# Side-chain replacements in a nanobody designed against Cas2

The target was the CRISPR-associated endoribonuclease Cas2 from Negativicutes. Its modelled binding site spanned a helix, the loop that follows it and neighbouring strands, with both nonpolar and charged side chains.

Target sequence: MEFVAADERRYIVLVIYDIVDNKRRNRMVTCVERYGIRVQKSAFEAFLSKKKYERLVEETSRLIDLETDSLRIYLLADHTSVRSWGVGDRHIEDVIIF

Starting nanobody (VHH) sequence: EVQLVESGGGVVQPGRSLRLSCAASGFSNDFGSMHWVRQAPGKGLEWIGNILPAHITHYNPSLKSLVTISRDDSTNTLYLQMNSLRAEDTAIYYCARADEVVVTRDVSLLEYWGKGTLVTVSS

On the target, the helical part of the site ran from K50 to R62, the loop included I64, L66 and E67, and the strands supplied Y11 and S70 to L75. Numbering is sequential along each chain and follows no antibody scheme.

All structures here were predicted, and the binding outcomes were computed from their interfaces rather than measured. Each trial made replacements in the parent sequence, the best nanobody up to that point, and was compared with it.

## Trial 1

Replacing F to L at position 31 and V to L at position 101 was predicted to impair binding severely. In the parent sequence, F31 of CDR1 rested against target Y11, Y53 and L75, while V101 of CDR3 met target V57 and I73 and formed a backbone hydrogen bond with I73. The variant could not be placed reliably, and neither replacement could be blamed from this trial alone.

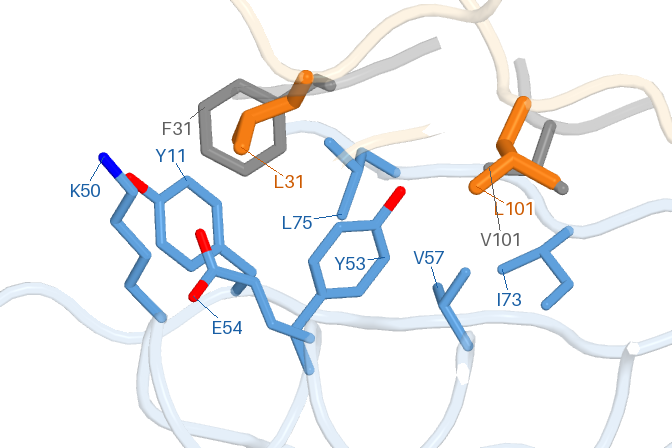
F to L at position 31 and V to L at position 101 near target Y11, Y53, V57, I73 and L75, with old side chains gray, new ones orange and target residues blue. The close-ups each come from a single predicted structure, whose polar contacts are dashed; some don't hold up in repeat predictions, and the text doesn't count them.

## Trial 2

H to Y at position 58, with V to I at position 103, was predicted to be highly damaging. Binder H58 had hydrogen-bonded to the backbone of target S61. Binder V103 had nestled against target I64 and L71, pairing backbones with L71. Larger side chains may have crowded these spots, but no dependable pose was available to show it.

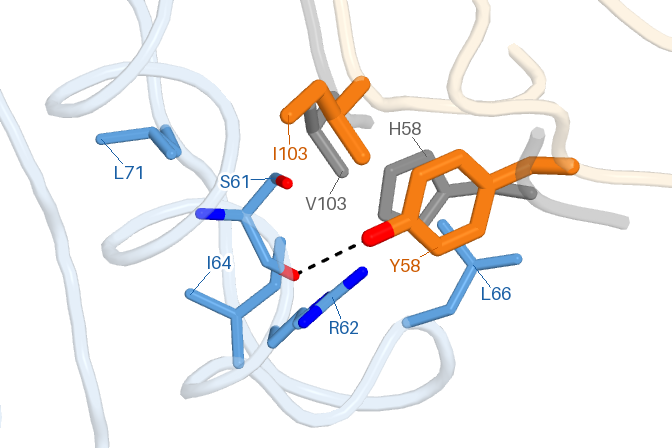
H to Y at position 58 and V to I at position 103, with target S61, I64 and L71.

## Trial 3

V to Q at position 101 and V to Y at position 103 were together predicted to impair binding greatly. Both valines had offered compact nonpolar surfaces beside the target strand. A polar amide and a bulky ring plausibly fitted poorly there, although the variant's placement was uncertain.

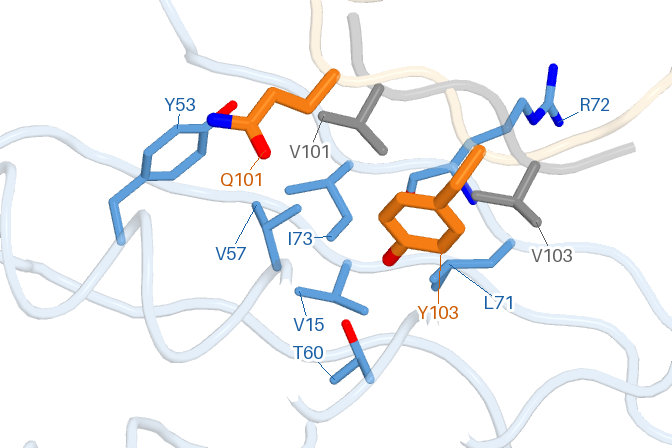
V to Q at position 101 and V to Y at position 103, overlaid on the parent pose near target V57, L71 and I73.

## Trial 4

L to F at position 52 was predicted to be very damaging. This CDR2 leucine had leaned on V57 of the target helix. No trustworthy pose emerged, but since phenylalanine is also hydrophobic, its size or rigid shape was the likelier problem.

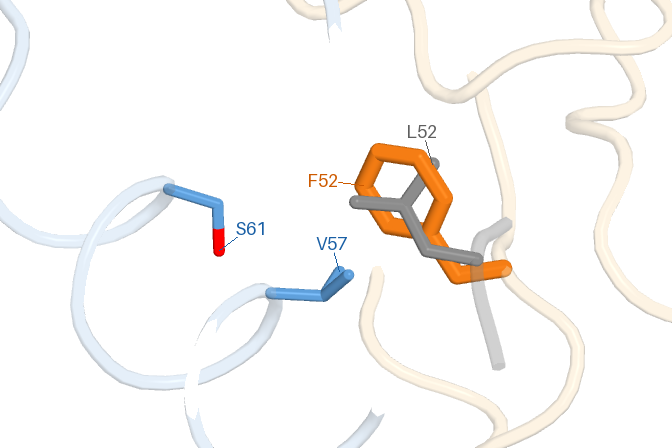
L to F at position 52, beside target V57 and S61.

## Trial 5

Y to F at position 59, which removed a hydroxyl from CDR2, was predicted to impair binding. Either ring only grazed target L66, so the contacts did not explain the loss.

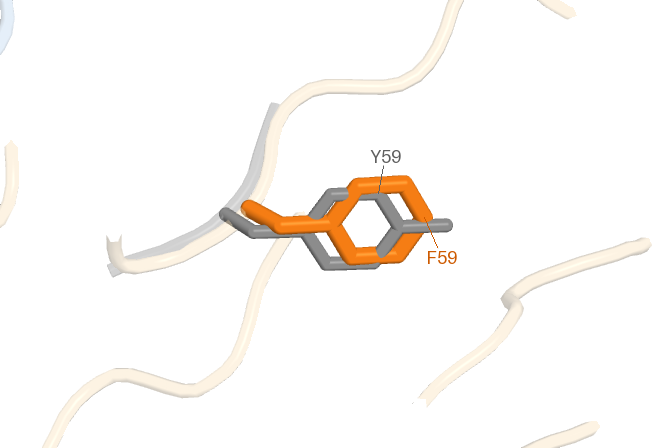
Y to F at position 59, with no target residue near enough to draw.

## Trial 6

R to M at position 105 was predicted to improve binding greatly, and it entered the parent sequence. The CDR3 arginine had formed a salt bridge with target E67, whereas methionine settled against target L66. Covering that leucine may have been worth more than the ion pair, since salt bridges must compete with water.

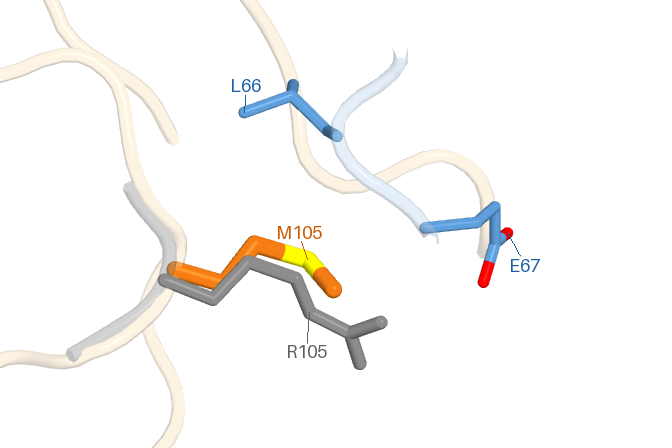
R to M at position 105, with target L66 and E67.

## Trial 7

I to R at position 56 was predicted to impair binding sharply. The CDR2 isoleucine had lain against target V57 and E58. Although arginine might seem a natural partner for E58, the variant had no reliable pose, perhaps because compact nonpolar contact with the helix mattered more.

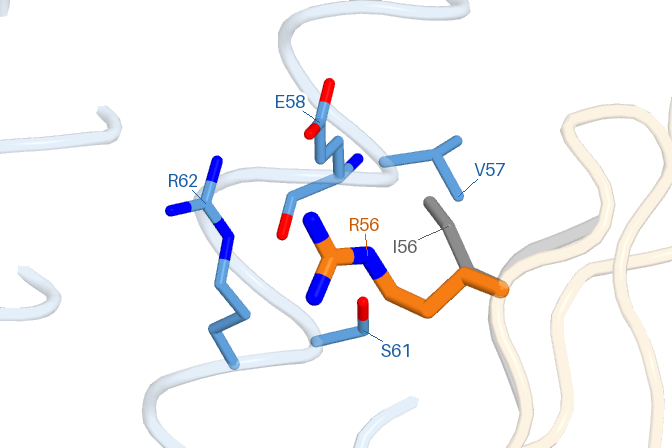
I to R at position 56, overlaid on the parent pose near target V57 and E58.

## Trial 8

V to D at position 101 was predicted to be severely damaging. The variant's position was unresolved, but aspartate in the valine's place would have faced target V57 and I73. Stripping water from a charge among such nonpolar neighbours was probably costly.

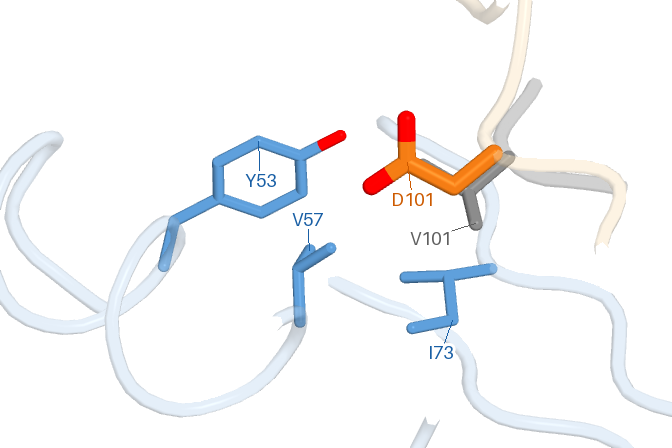
V to D at position 101, overlaid on the parent pose near target Y53, V57 and I73.

## Trial 9

V to A at position 103 was predicted to impair binding heavily. Alanine kept the backbone hydrogen bond and the packing with target L71, but no longer reached target I64. Backbone pairing apparently needed the support of a side chain that filled the adjoining space.

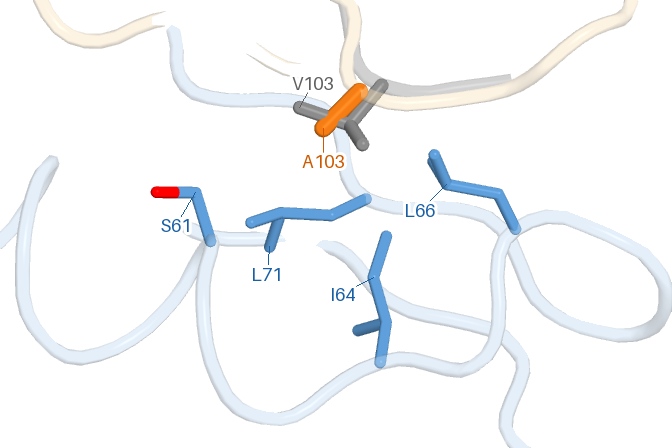
V to A at position 103, with target I64 and L71.

## Trial 10

T to S at position 104 was predicted to be advantageous and was carried forward. This removed a methyl group from CDR3 while keeping the hydroxyl. Both residues sat against target S70, leaving the gain unexplained by contacts.

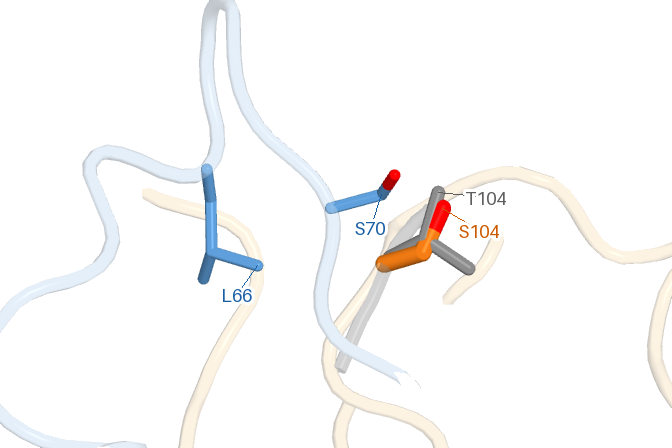
T to S at position 104, near target L66 and S70.

## Trial 11

V to L at position 101, now alone, was predicted to be strongly damaging. Leucine retained contact with target V57 and the backbone bond to target I73, but stopped packing against I73. Binder D30 also lost its contact and salt bridge with target K50 and no longer lay near target E54. The longer side chain may have shifted the nanobody's seating.

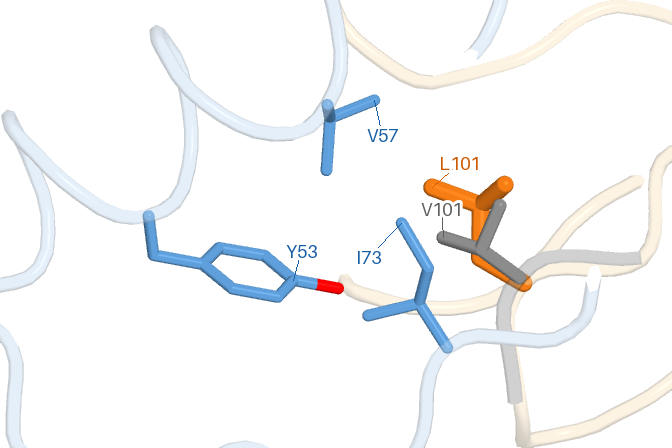
V to L at position 101, with target Y53, V57 and I73.

## Trial 12

H to S at position 55 in CDR2 and E to Q at position 111 in CDR3 were jointly predicted to improve binding. Both joined the parent sequence. Neither position touched the target consistently before or after, so the contacts gave no explanation and the credit could not be divided.

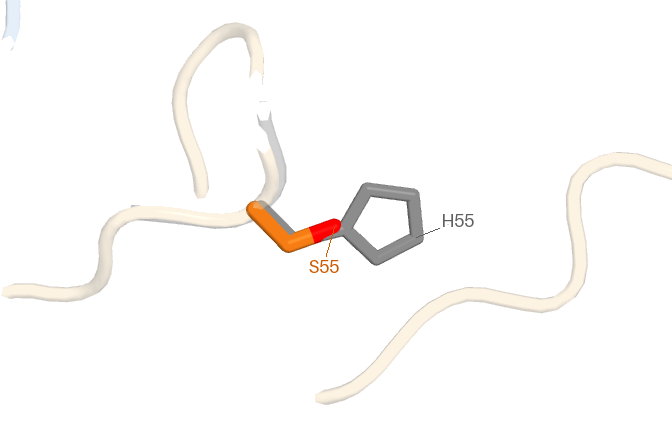
H to S at position 55, with no target residue close enough to show.

## Trial 13

F to Y at position 31 was predicted to be tolerated, with no clear gain, so the parent sequence kept F31. Tyrosine held on to target L75 but lost target Y11 and Y53, suggesting that those aromatic contacts were dispensable.

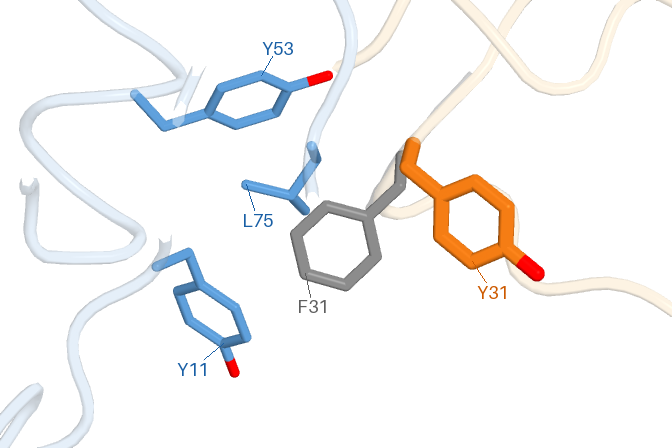
F to Y at position 31, among target Y11, Y53 and L75.

## Trial 14

The pairing of E to V at position 100 with V to A at position 102 was predicted to impair binding. In both designs, binder position 100 lay against target Y74 and position 102 merely brushed target L71. These unchanged CDR3 contacts revealed neither the cause nor the replacement responsible.

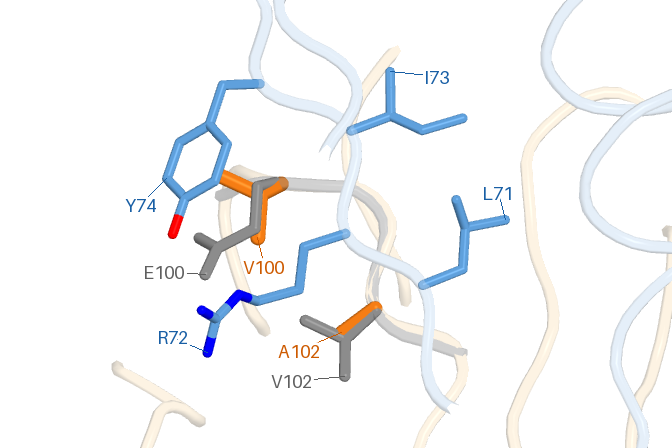
E to V at position 100 and V to A at position 102, along target L71 to Y74.

## Trial 15

D to Y at position 30, with H to S at position 58, was predicted to be neutral and was not adopted. Tyrosine exchanged the salt bridge to target K50 for a hydrogen bond and rested against target E54, whose negative charge had been close to the aspartate's. Serine lost the histidine's hold on target S61, while binder P53 gained contact with target Y53. Gains and losses may have cancelled.

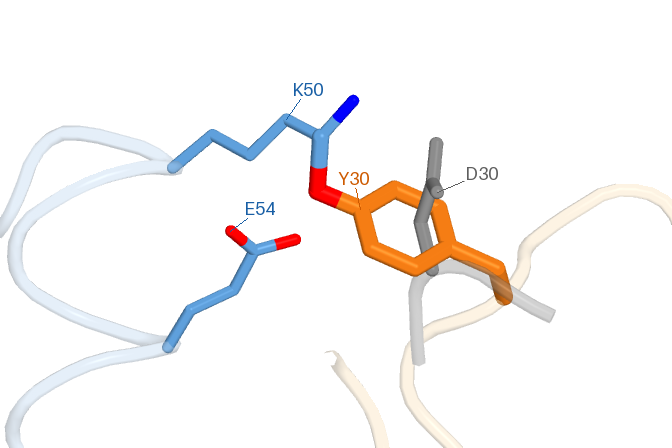
D to Y at position 30, with target K50 and E54.

## Trial 16

F to V at position 31 and Y to I at position 59 were predicted to be tolerated together, leaving the parent sequence unchanged. Valine kept target L75 and met target K50 instead of Y11 and Y53, again suggesting that a ring was optional. Position 59 still only skimmed target L66, and binder E100 gained contact with target R72.

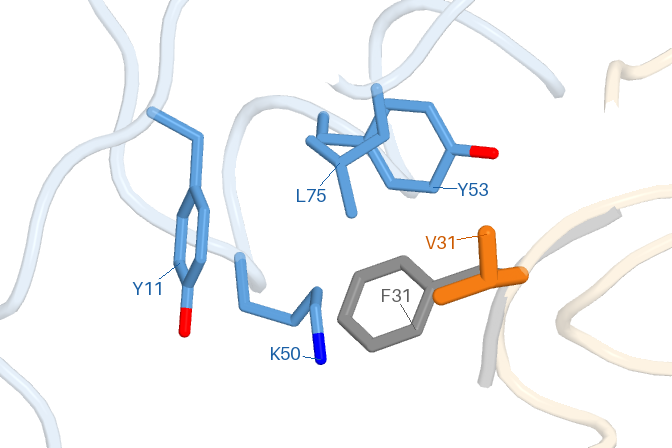
F to V at position 31, near target Y11, K50, Y53 and L75.

## Trial 17

L to G at position 109 was predicted to leave binding about the same and was not retained. Most of the CDR3 leucine's contact with target R72 disappeared, but binder V102 now met that arginine, possibly compensating.

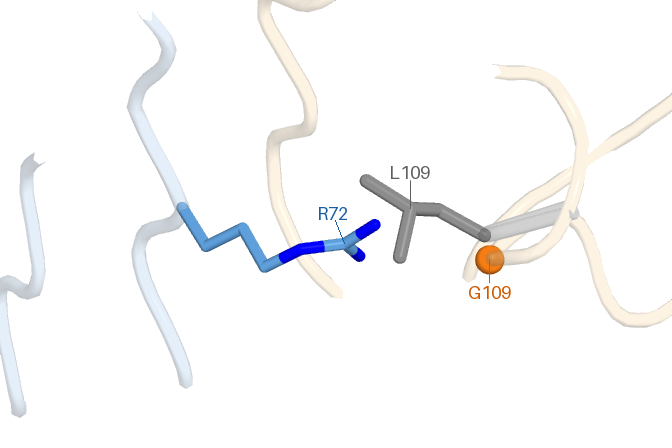
L to G at position 109, beside target R72.

## Trial 18

I to P at position 56 plus S to I at position 104 was predicted to be highly damaging. Proline kept target E58 but lost target V57. Isoleucine pressed against target S70 and R72, where the parent's serine had only brushed L66 and S70. Binder P53 and A54 also gained contact with target Y53 and E54, respectively. Proline may have distorted CDR2, or isoleucine may have crowded CDR3; the trial could not separate them.

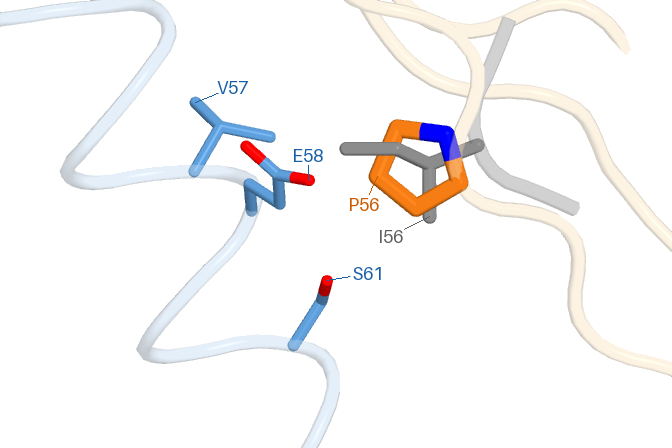
I to P at position 56, with target V57, E58 and S61.

## What the predictions favor against Cas2

The best design came from trial 12 and was predicted to bind far better than the start. It carried R to M at position 105, T to S at position 104, H to S at position 55 and E to Q at position 111.

Final sequence: EVQLVESGGGVVQPGRSLRLSCAASGFSNDFGSMHWVRQAPGKGLEWIGNILPASITHYNPSLKSLVTISRDDSTNTLYLQMNSLRAEDTAIYYCARADEVVVSMDVSLLQYWGKGTLVTVSS

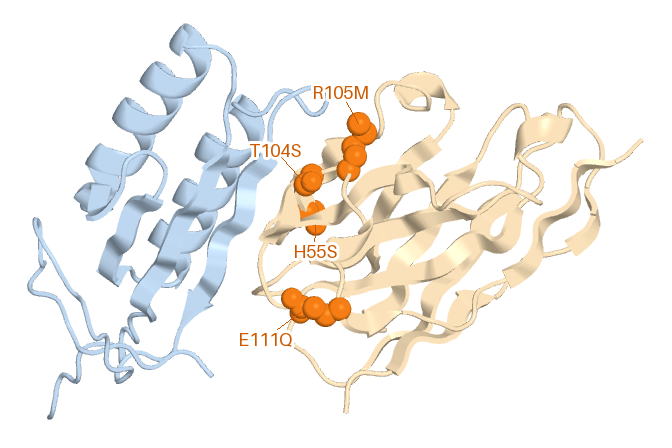
The final complex, with Cas2 pale blue, the nanobody pale orange and side chains that differ from the start as orange spheres.

The predictions favored a CDR3 that paired its backbone with target L71 and I73, with valine at binder positions 101 and 103 fitting the nonpolar surface alongside. They also favored aliphatic binder L52 and I56 against target V57, and methionine at 105 against target L66 over a salt-bridging arginine. Binder S104, Y59 and the S55 and Q111 pair were preferred for reasons the contacts did not reveal. Positions 31 and 109 were more forgiving, although every tolerated residue at 31 still reached target L75.

The replacements to avoid, by these predictions, were a charge or a longer side chain at 101, a smaller one at 103, an aromatic ring at 52 and arginine at 56. At the centre of this site, hydrophobic side chains appeared to need the matching size and shape as well.